User: The target is formate dehydrogenase from Mesangiospermae, and the binder is a minibinder.

Target sequence: MSRQKGSKGQNLQLLLTAGIGSDHVDLNAAAAAGLTVAEVTGSNVVSVAEDELMRILILVRNFLPGHHQVISGEWNVAGIAHRAYDLEGKTVGTVGCGRIGKLLLQRLKPFNCNTLYHDRIKMDPELENQIGAKFEEDLDAMLPKCDIIVINTPLTDKTRGLFDKDRIAKCKKGVLIVNNARGAIMETQAVADACSSGHIAGYSGDVWNPQPAPKDHPWRYMPNQAMTPHISGTTIDAQLRYAAGVKDMLERYFKGEDFPAQNYIVKEGQLASQYR

Starting binder: GEKVVIIEMDDPPDKFSLKEILKVVKEIREEFDDDDDDDDDDDAIEKMKRIEIHIKDEDGEIEEIVKILFE

Folding the sequences together gives this model.
Amino acid sequence: MSRQKGSKGQNLQLLLTAGIGSDHVDLNAAAAAGLTVAEVTGSNVVSVAEDELMRILILVRNFLPGHHQVISGEWNVAGIAHRAYDLEGKTVGTVGCGRIGKLLLQRLKPFNCNTLYHDRIKMDPELENQIGAKFEEDLDAMLPKCDIIVINTPLTDKTRGLFDKDRIAKCKKGVLIVNNARGAIMETQAVADACSSGHIAGYSGDVWNPQPAPKDHPWRYMPNQAMTPHISGTTIDAQLRYAAGVKDMLERYFKGEDFPAQNYIVKEGQLASQYR
Amino acid sequence: GEKVVIIEMDDPPDKFSLKEILKVVKEIREEFDDDDDDDDDDDAIEKMKRIEIHIKDEDGEIEEIVKILFE
């Protein structure tokens, strides 16, 4: 015998997603349908932050050309050293300072570099002081200060193509850029042109536009790139954390318990406050 | 209508995450499958549930759906 739940007649559905961003989910349609949409939060944020630090070091140290020499039978130290630097004393700016951005800034502290961040919201002052990072309210004022820029902002209508030709030109000549956020934040050809001219001295990331990258994607061939497929969040450790998070959230759901508030994107047809 | 829970995941290279999620979902089904324990209050309880695992490619398109029924 079938029963209707409550006076509203709801057959509530739950959507659990791995994504930190919700750009693949139509949140307004989910809210209109009365759904609950929740992120299995934080399963890969440590993995992505560690990958970003690795890419910073790969670019700063000119690692990939050195590795390529060895596997190609070459031994030209000057050909590597002429663009190899230490991270110590450099200025690293993150564009966006959510969970991943904060984790990256924390991990940069022992390297004795100068850290800047741009976001819509200044972080908690106690955390900001602990990390030693400096808030930059104006993105375009931050860019010429940075030796290294890391992209950590979500893809929205406001951030699509955020780094176009004009904005890249505001960066320091010889800037290093790391992007594990979304490929569409960058104008594809503008990045490739800037790498070819040497304005961008190195570019690394795991996100592309489009994804998977076609064989003729200009970032496959631009100089001084250290790109990979989209793997920064796909470690065995992150996968295990995701499975454990799914278990916890399913147990709560079937017991009728709430999730932690930060996990909700839509709760029973209402957008969470951070998504309104 | 059926009560449906959807778990999204990206297309993992080695199926490791899918195997772990399937193990979790099967444990949940064993613990919370109310078909064998629904004598409490039939008028208040949904009778049929399923969990779907949606495996998405990098374009966000669904490549595979795995369905686990609660009965």
């Amino acid at each position: 015998m079938s029963r209707q739940k409550g006076s509203k007649g709801q057959n509530l559905q739950l959507l659990l997603t791995a994504g930190i961003g919700s750009d693949h989910v139509d949140l307004n349609a989910a809210a209109a349908a009365g759904l609950t949409v929740a992120e299995v939060t934080g399963s890969n944020v440590v993995s992505v932050a560690e990958d970003e630090l690795m890419r910073i070091l790969i670019l700063v140290r000119n690692f990939l050309p050195g590795h390529h020499q060895v596997i190609s039978g070459e031994w030209n130290v000057a050909g590597i050293a002429h663009r190899a630097y230490d991270l110590e004393g450099k200025t690293v700016g993150t564009v966006g300072c959510g969970r991943i951005g904060k984790l990256l800034l924390q991990r940069l502290k022992p390297f004795n570099c100068n850290t800047l961040y741009h976001d819509r919201i200044k972080m908690d002052p106690e955390l900001e002081n602990q990390i030693g990072a400096k808030f930059e309210e104006d993105l375009d004022a931050m860019l010429p200060k940075c030796d290294i820029i890391v992209i950590n902002t979500p893809l929205t209508d406001k951030t699509r193509g955020l780094f176009d030709k004009d904005r890249i030109a505001k960066c320091k000549k010889g800037v290093l850029i790391v992007n594990n956020a979304r490929g569409a934040i960058m104008e594809t050809q503008a990045v490739a042109d800037a790498c070819s001219s040497g304005h961008i001295a190195g570019y690394s990331g795991d996100v592309w536009n489009p994804q998977p990258a076609p064989k003729d994607h200009p970032w496959r061939y631009m100089p001084n790139q250290a790109m990979t497929p989209h793997i920064s969040g796909t470690t065995i450790d992150a996968q295990l954390r995701y499975a454990a998070g799914v278990k916890d959230m399913l147990e709560r759901y079937f017991k009728g318990e709430d999730f932690p508030a930060q996990n909700y994107i839509v709760k029973e047809g209402q957008l969470a406050s951070q998504y309104r | 209508g059926e009560k449906v829970v959807i778990i999204e995941m990206d297309d993992p290279p080695d199926k490791f995450s899918l195997k772990e999620i399937l193990k979790v979902v099967k444990e949940i089904r064993e613990e919370f499958d109310d078909d064998d324990d629904d004598d409490d209050d039939d008028d208040a309880i949904e009778k049929m549930k399923r969990i779907e695992i949606h495996i998405k490619d990098e374009d966000g398109e669904i490549e595979e759906i795995v369905k686990i029924l609660f009965e």

Reply: The structures here are computed rather than measured, so every effect on binding is a prediction.

User: What happens with histidine in place of Glu2 and leucine in place of Ile28 in the binder?

Reply: Predicted binding is reduced. Originally, Glu2 in a loop only grazes the target's Asn11 and Gln13, while Ile28 in the first helix rests against the target's Leu250, Glu251 and Phe254. The mutant cannot be placed reliably on the target, so its contacts offer no explanation. The starting design stays.

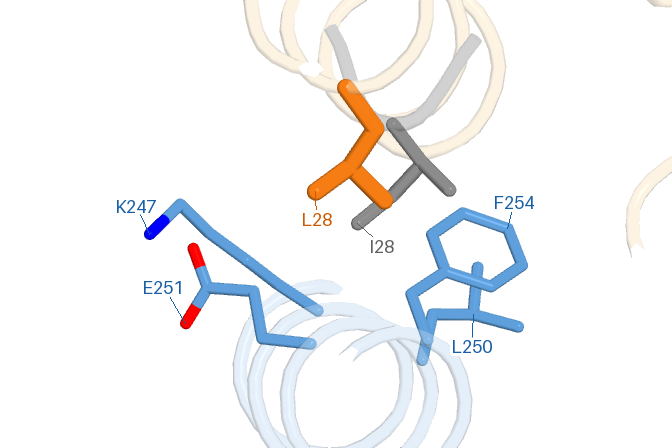
Leucine in place of Ile28 near the target's Leu250, Glu251 and Phe254, with the old side chain gray, the new one orange and target residues blue. In every panel, a dashed line is a polar contact in that particular model; the text counts only contacts that most of the models share.

User: What about isoleucine in place of Val5 and glycine in place of Pro13?

Reply: This pair improves predicted binding and is carried forward. Val5, on the binder's first strand, touches the target's Leu14 and Tyr253. Isoleucine keeps both and also reaches Leu250 and Phe254, so its extra carbon plausibly fills more of this hydrophobic patch. Binder loop position 13 has no lasting contact either way, but glycine's flexibility could contribute too.

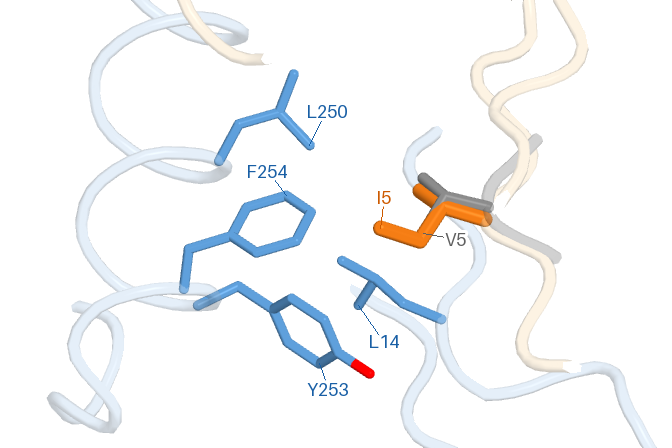
Isoleucine in place of Val5, with the target's Leu14, Leu250, Tyr253 and Phe254.

User: And asparagine in place of Glu27 with leucine in place of Phe70?

Reply: Compared with the best design so far, predicted binding is reduced. Glu27, in the binder's first helix, forms a salt bridge with the target's Lys247, which the shorter, neutral asparagine loses. Phe70, in a loop, lies against the target's Phe254, which leucine hardly reaches. The binder also shifts, gaining contacts with the target's Gln239 while its Val24 and Ile28 lose some packing. Either mutation could be responsible.

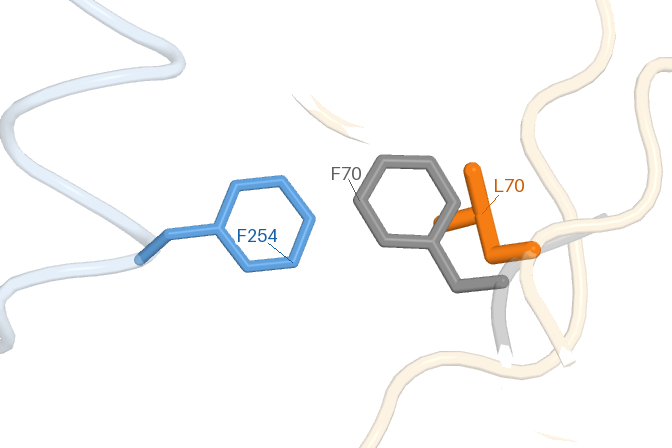
Leucine in place of Phe70, beside the target's Phe254.

User: How does the binder fare with valine in place of Ser17 and aspartate in place of Glu46?

Reply: Predicted binding is essentially unchanged, and neither mutation is kept. Ser17, in the first helix, touches the target's Gln239 and makes a backbone hydrogen bond with it. Valine keeps the touch, loses the bond and finds no new partner. Binder loop position 46 has no persistent contact with either acid.

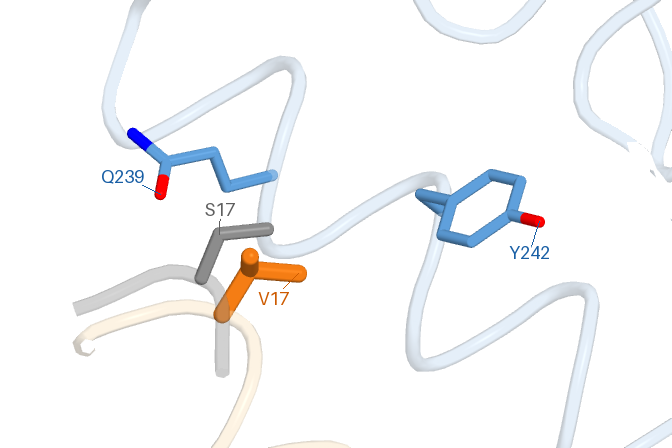
Valine in place of Ser17, with the target's Gln239 and Tyr242.

User: What does lysine in place of Pro12 do?

Reply: It leaves predicted binding about the same, so proline stays. Pro12, in a binder loop, has no regular partner here, whereas the longer lysine settles against the target's Thr234. An added contact from a flexible side chain need not bring a net gain.

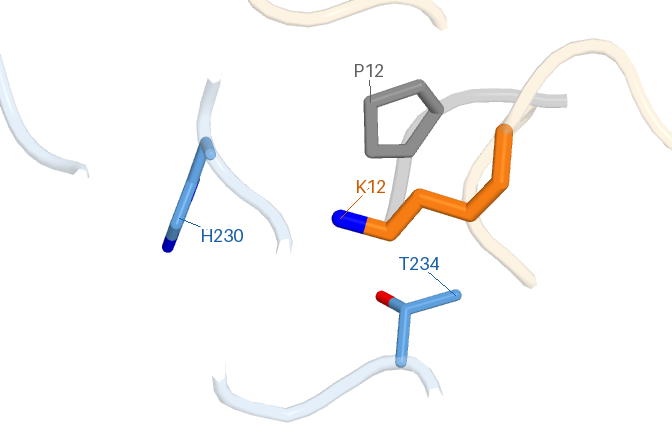
Lysine in place of Pro12, with the target's His230 and Thr234.

User: Suppose the binder has phenylalanine in place of Ile45, isoleucine in place of Met48 and leucine in place of Lys56?

Reply: Predicted binding is improved, and all three join the best design so far. In a binder loop, Met48 has no stable contact, but isoleucine packs against the target's Tyr253 and Phe254, aromatic rings that suit a hydrophobic partner. Nearby, Phe45 gives up the contact Ile45 has with the target's Gln4. On the second strand, Leu56 brushes the target's His24, where lysine has no steady contact, and the binder's Glu8 gains a hydrogen bond to that histidine. The packing at position 48 is a plausible cause, though it is not isolated.

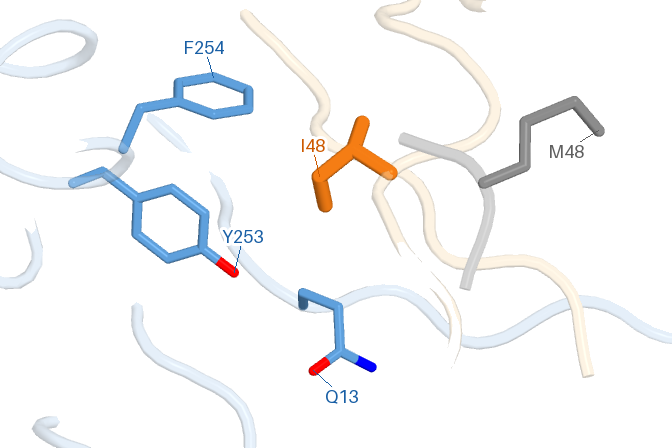
Isoleucine in place of Met48, with the target's Gln13, Tyr253 and Phe254 and the old binder laid onto the new pose.

User: What about glutamine in place of Glu2 and alanine in place of Leu56?

Reply: The mutant has reduced predicted binding and is set aside. The binder's Glu2 skims the target's Gln10 and Asn11, and glutamine skims only Asn11. Alanine loses Leu56's faint contact with the target's His24. Such marginal contacts do not readily explain the result.

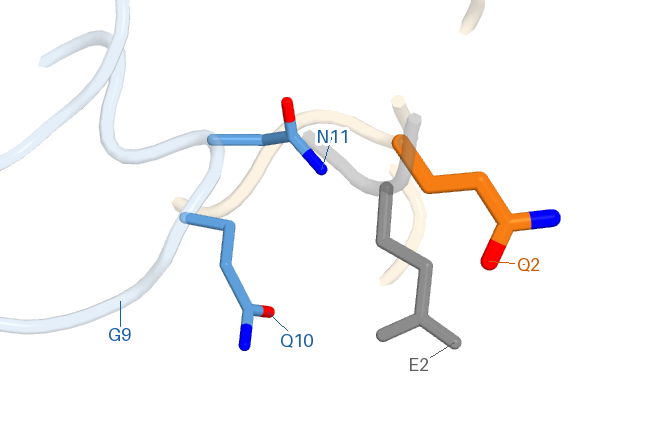
Glutamine in place of Glu2, with the target's Gly9, Gln10 and Asn11.

User: And asparagine in place of both Glu27 and Arg50?

Reply: Together they reduce predicted binding. The salt bridge to the target's Lys247 disappears again, and the binder's Val24 and Phe32 lose contact with the target's Ala243 and Glu251, respectively. Position 50, on the binder's second strand, has no consistent target contact before or after. Both mutants with Asn27 fare worse, suggesting that the charge pair matters, although each carries another mutation.

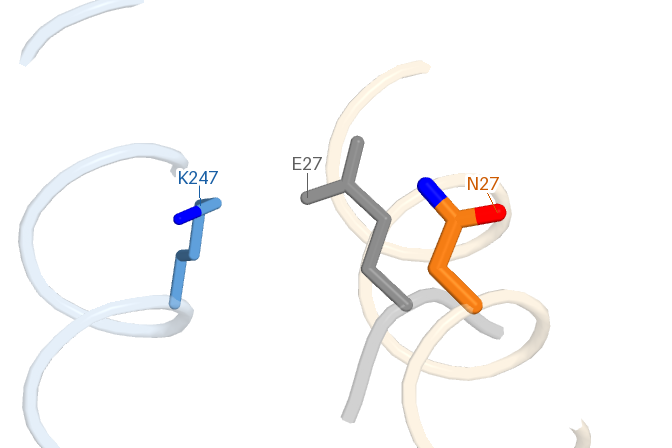
Asparagine in place of Glu27, beside the target's Lys247.

User: What comes of isoleucine in place of Lys3, leucine in place of Ile28 and arginine in place of Phe70?

Reply: Predicted binding is reduced relative to the best design so far. Lys3, on the binder's first strand, leans on the target's Gln13, while isoleucine only brushes Asn11, Leu12 and Tyr253. Leu28 keeps the same target partners as Ile28. Charged Arg70 loses the aromatic contact with the target's Phe254, although the binder's Phe45 now touches that ring. The binder's Val24 and Ile48 also lose some packing. The cost cannot be assigned to one mutation.

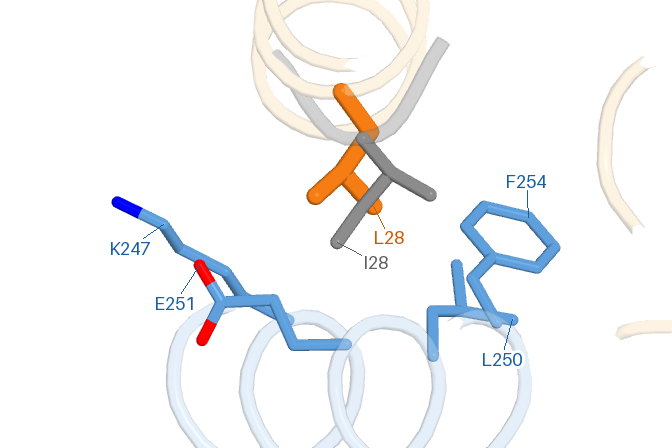
Leucine in place of Ile28, with the target's Lys247, Leu250, Glu251 and Phe254.

User: What if the only mutation is arginine in place of Glu8?

Reply: That reduces predicted binding. Glu8, on the binder's first strand, packs against the target's Leu15 and Thr17 and makes backbone hydrogen bonds with Leu16 and Tyr242. Arginine preserves all that, but loses glutamate's hydrogen bonds to the target's Thr17 and His24. Glutamate accepts hydrogen bonds whereas arginine's side chain donates them, so this site appears to prefer an acceptor.

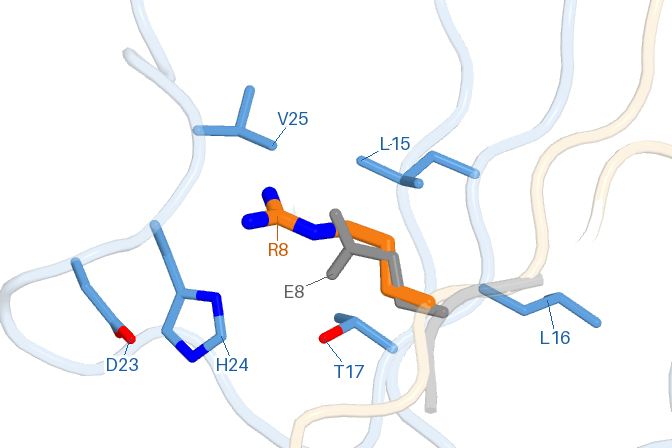
Arginine in place of Glu8, with the target's Leu15, Leu16, Thr17 and His24.

User: How about tryptophan in place of Phe32?

Reply: Here predicted binding is reduced. Phe32, in the binder's first helix, lies against the target's Glu251, Phe254 and Lys255. Tryptophan retains only Phe254. Its larger ring system probably cannot settle along the nonpolar stems of the two charged side chains as phenylalanine does.

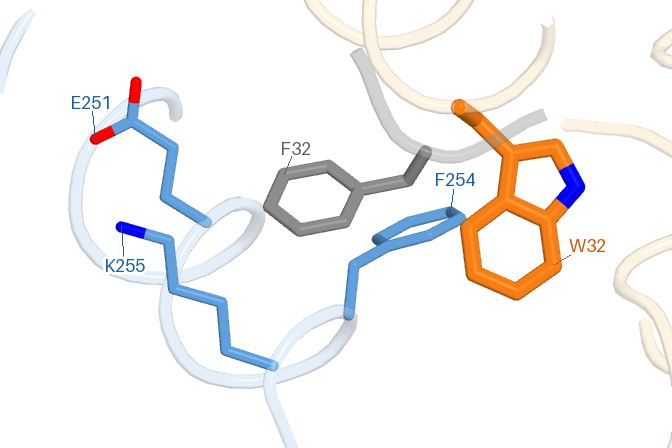
Tryptophan in place of Phe32, with the target's Glu251, Phe254 and Lys255.

User: What happens with proline in place of Lys3, phenylalanine in place of Ile28 and asparagine in place of Arg50?

Reply: Predicted binding is greatly reduced. Pro3 trades lysine's packing against the target's Gln13 for glancing contacts with Asn11 and Gln13, and Asn50, like arginine, has no lasting partner. Phe28 still meets the target's Leu250, Glu251 and Phe254, but the binder's Val24 loses Ala243 and Val246, and its Phe32 loses Glu251. A new hydrogen bond from the binder's Asp14 to the target's Gln239 does not compensate. Proline may distort the strand, or the bulky ring may displace the helix, but these possibilities cannot be separated.

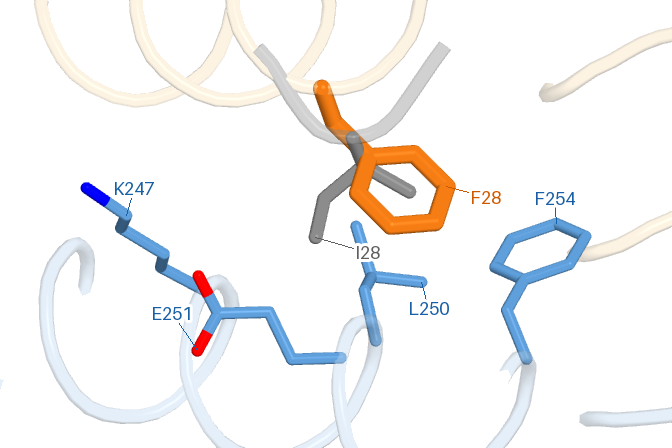
Phenylalanine in place of Ile28, with the target's Lys247, Leu250, Glu251 and Phe254.

User: And leucine in place of Ser17?

Reply: Predicted binding is improved, making this the best design so far. Like valine, leucine lacks serine's backbone hydrogen bond but still touches the target's Gln239. Unlike valine, it also reaches the target's Tyr242. Hydrophobic packing against that ring is the likely source of the gain.

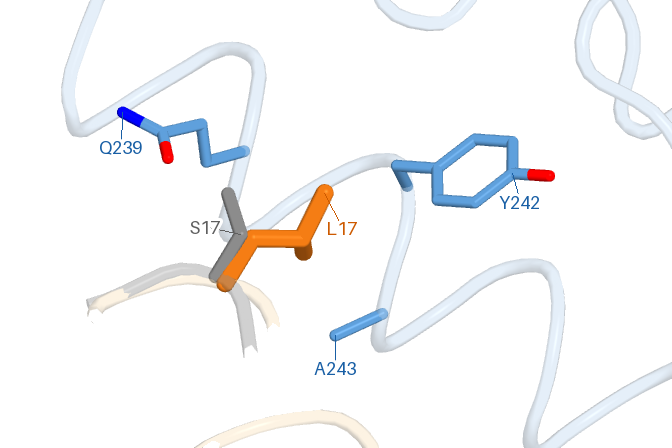
Leucine in place of Ser17, with the target's Gln239, Tyr242 and Ala243.

User: What about phenylalanine in place of Leu17?

Reply: This mutation reduces predicted binding, so leucine stays. Phenylalanine touches the same target residues, Gln239 and Tyr242, while the binder's Pro12 loses a contact it has with the target's Thr234 in the best design so far. Reaching the tyrosine is evidently not enough, and the rigid ring may fit less comfortably than leucine.

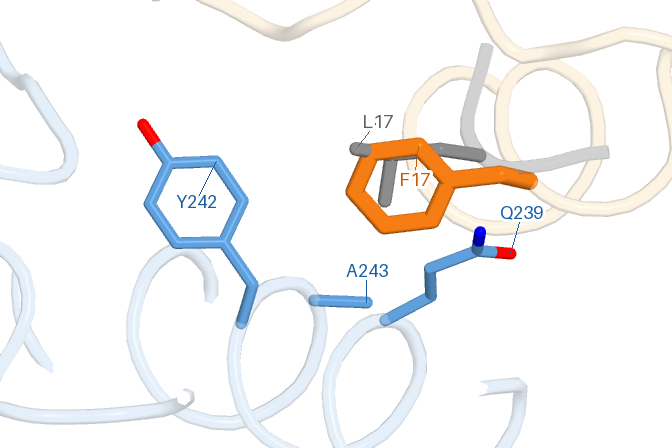
Phenylalanine in place of Leu17, with the target's Gln239, Tyr242 and Ala243.

User: Which design is best overall?

Reply: The one carrying Ile5, Gly13, Leu17, Phe45, Ile48 and Leu56. Its predicted binding is greatly improved over the start, and its interface is modelled with confidence.

Final binder: GEKVIIIEMDDPGDKFLLKEILKVVKEIREEFDDDDDDDDDDDAFEKIKRIEIHILDEDGEIEEIVKILFE

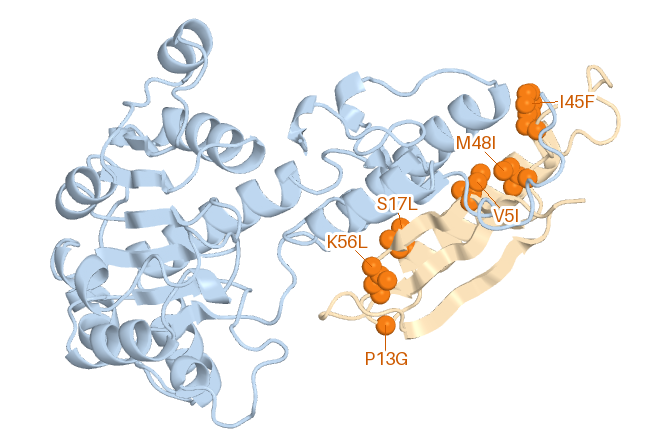
The whole final complex, with the target pale blue, the binder pale orange and side chains that differ from the start as orange spheres.

User: What does this target want from a binder?

Reply: The predictions favor a strand that pairs its backbone with the target's Leu14 and Leu16, plus a helix lying along the target's helix from Ile236 to Lys255. On the binder's strand, they favor a hydrogen-bond acceptor, Glu8, facing the target's Thr17. On the binder's helix, Phe16, Ile21, Val24 and Ile28 supply hydrophobic packing, and single mutations support Leu17 against the target's Tyr242 and Phe32 against its Glu251, Phe254 and Lys255.

Evidence from combined mutations is less certain. It favors covering the target's Leu250, Tyr253 and Phe254 with the binder's Ile5, Ile48 and Phe70, and keeping the binder's acidic Glu27 opposite the target's Lys247.

The predictions argue against arginine at binder position 8 and extra bulk in the form of Phe17 or Trp32. More tentatively, they argue against replacing the binder's Lys3, Glu27, Ile28 or Phe70.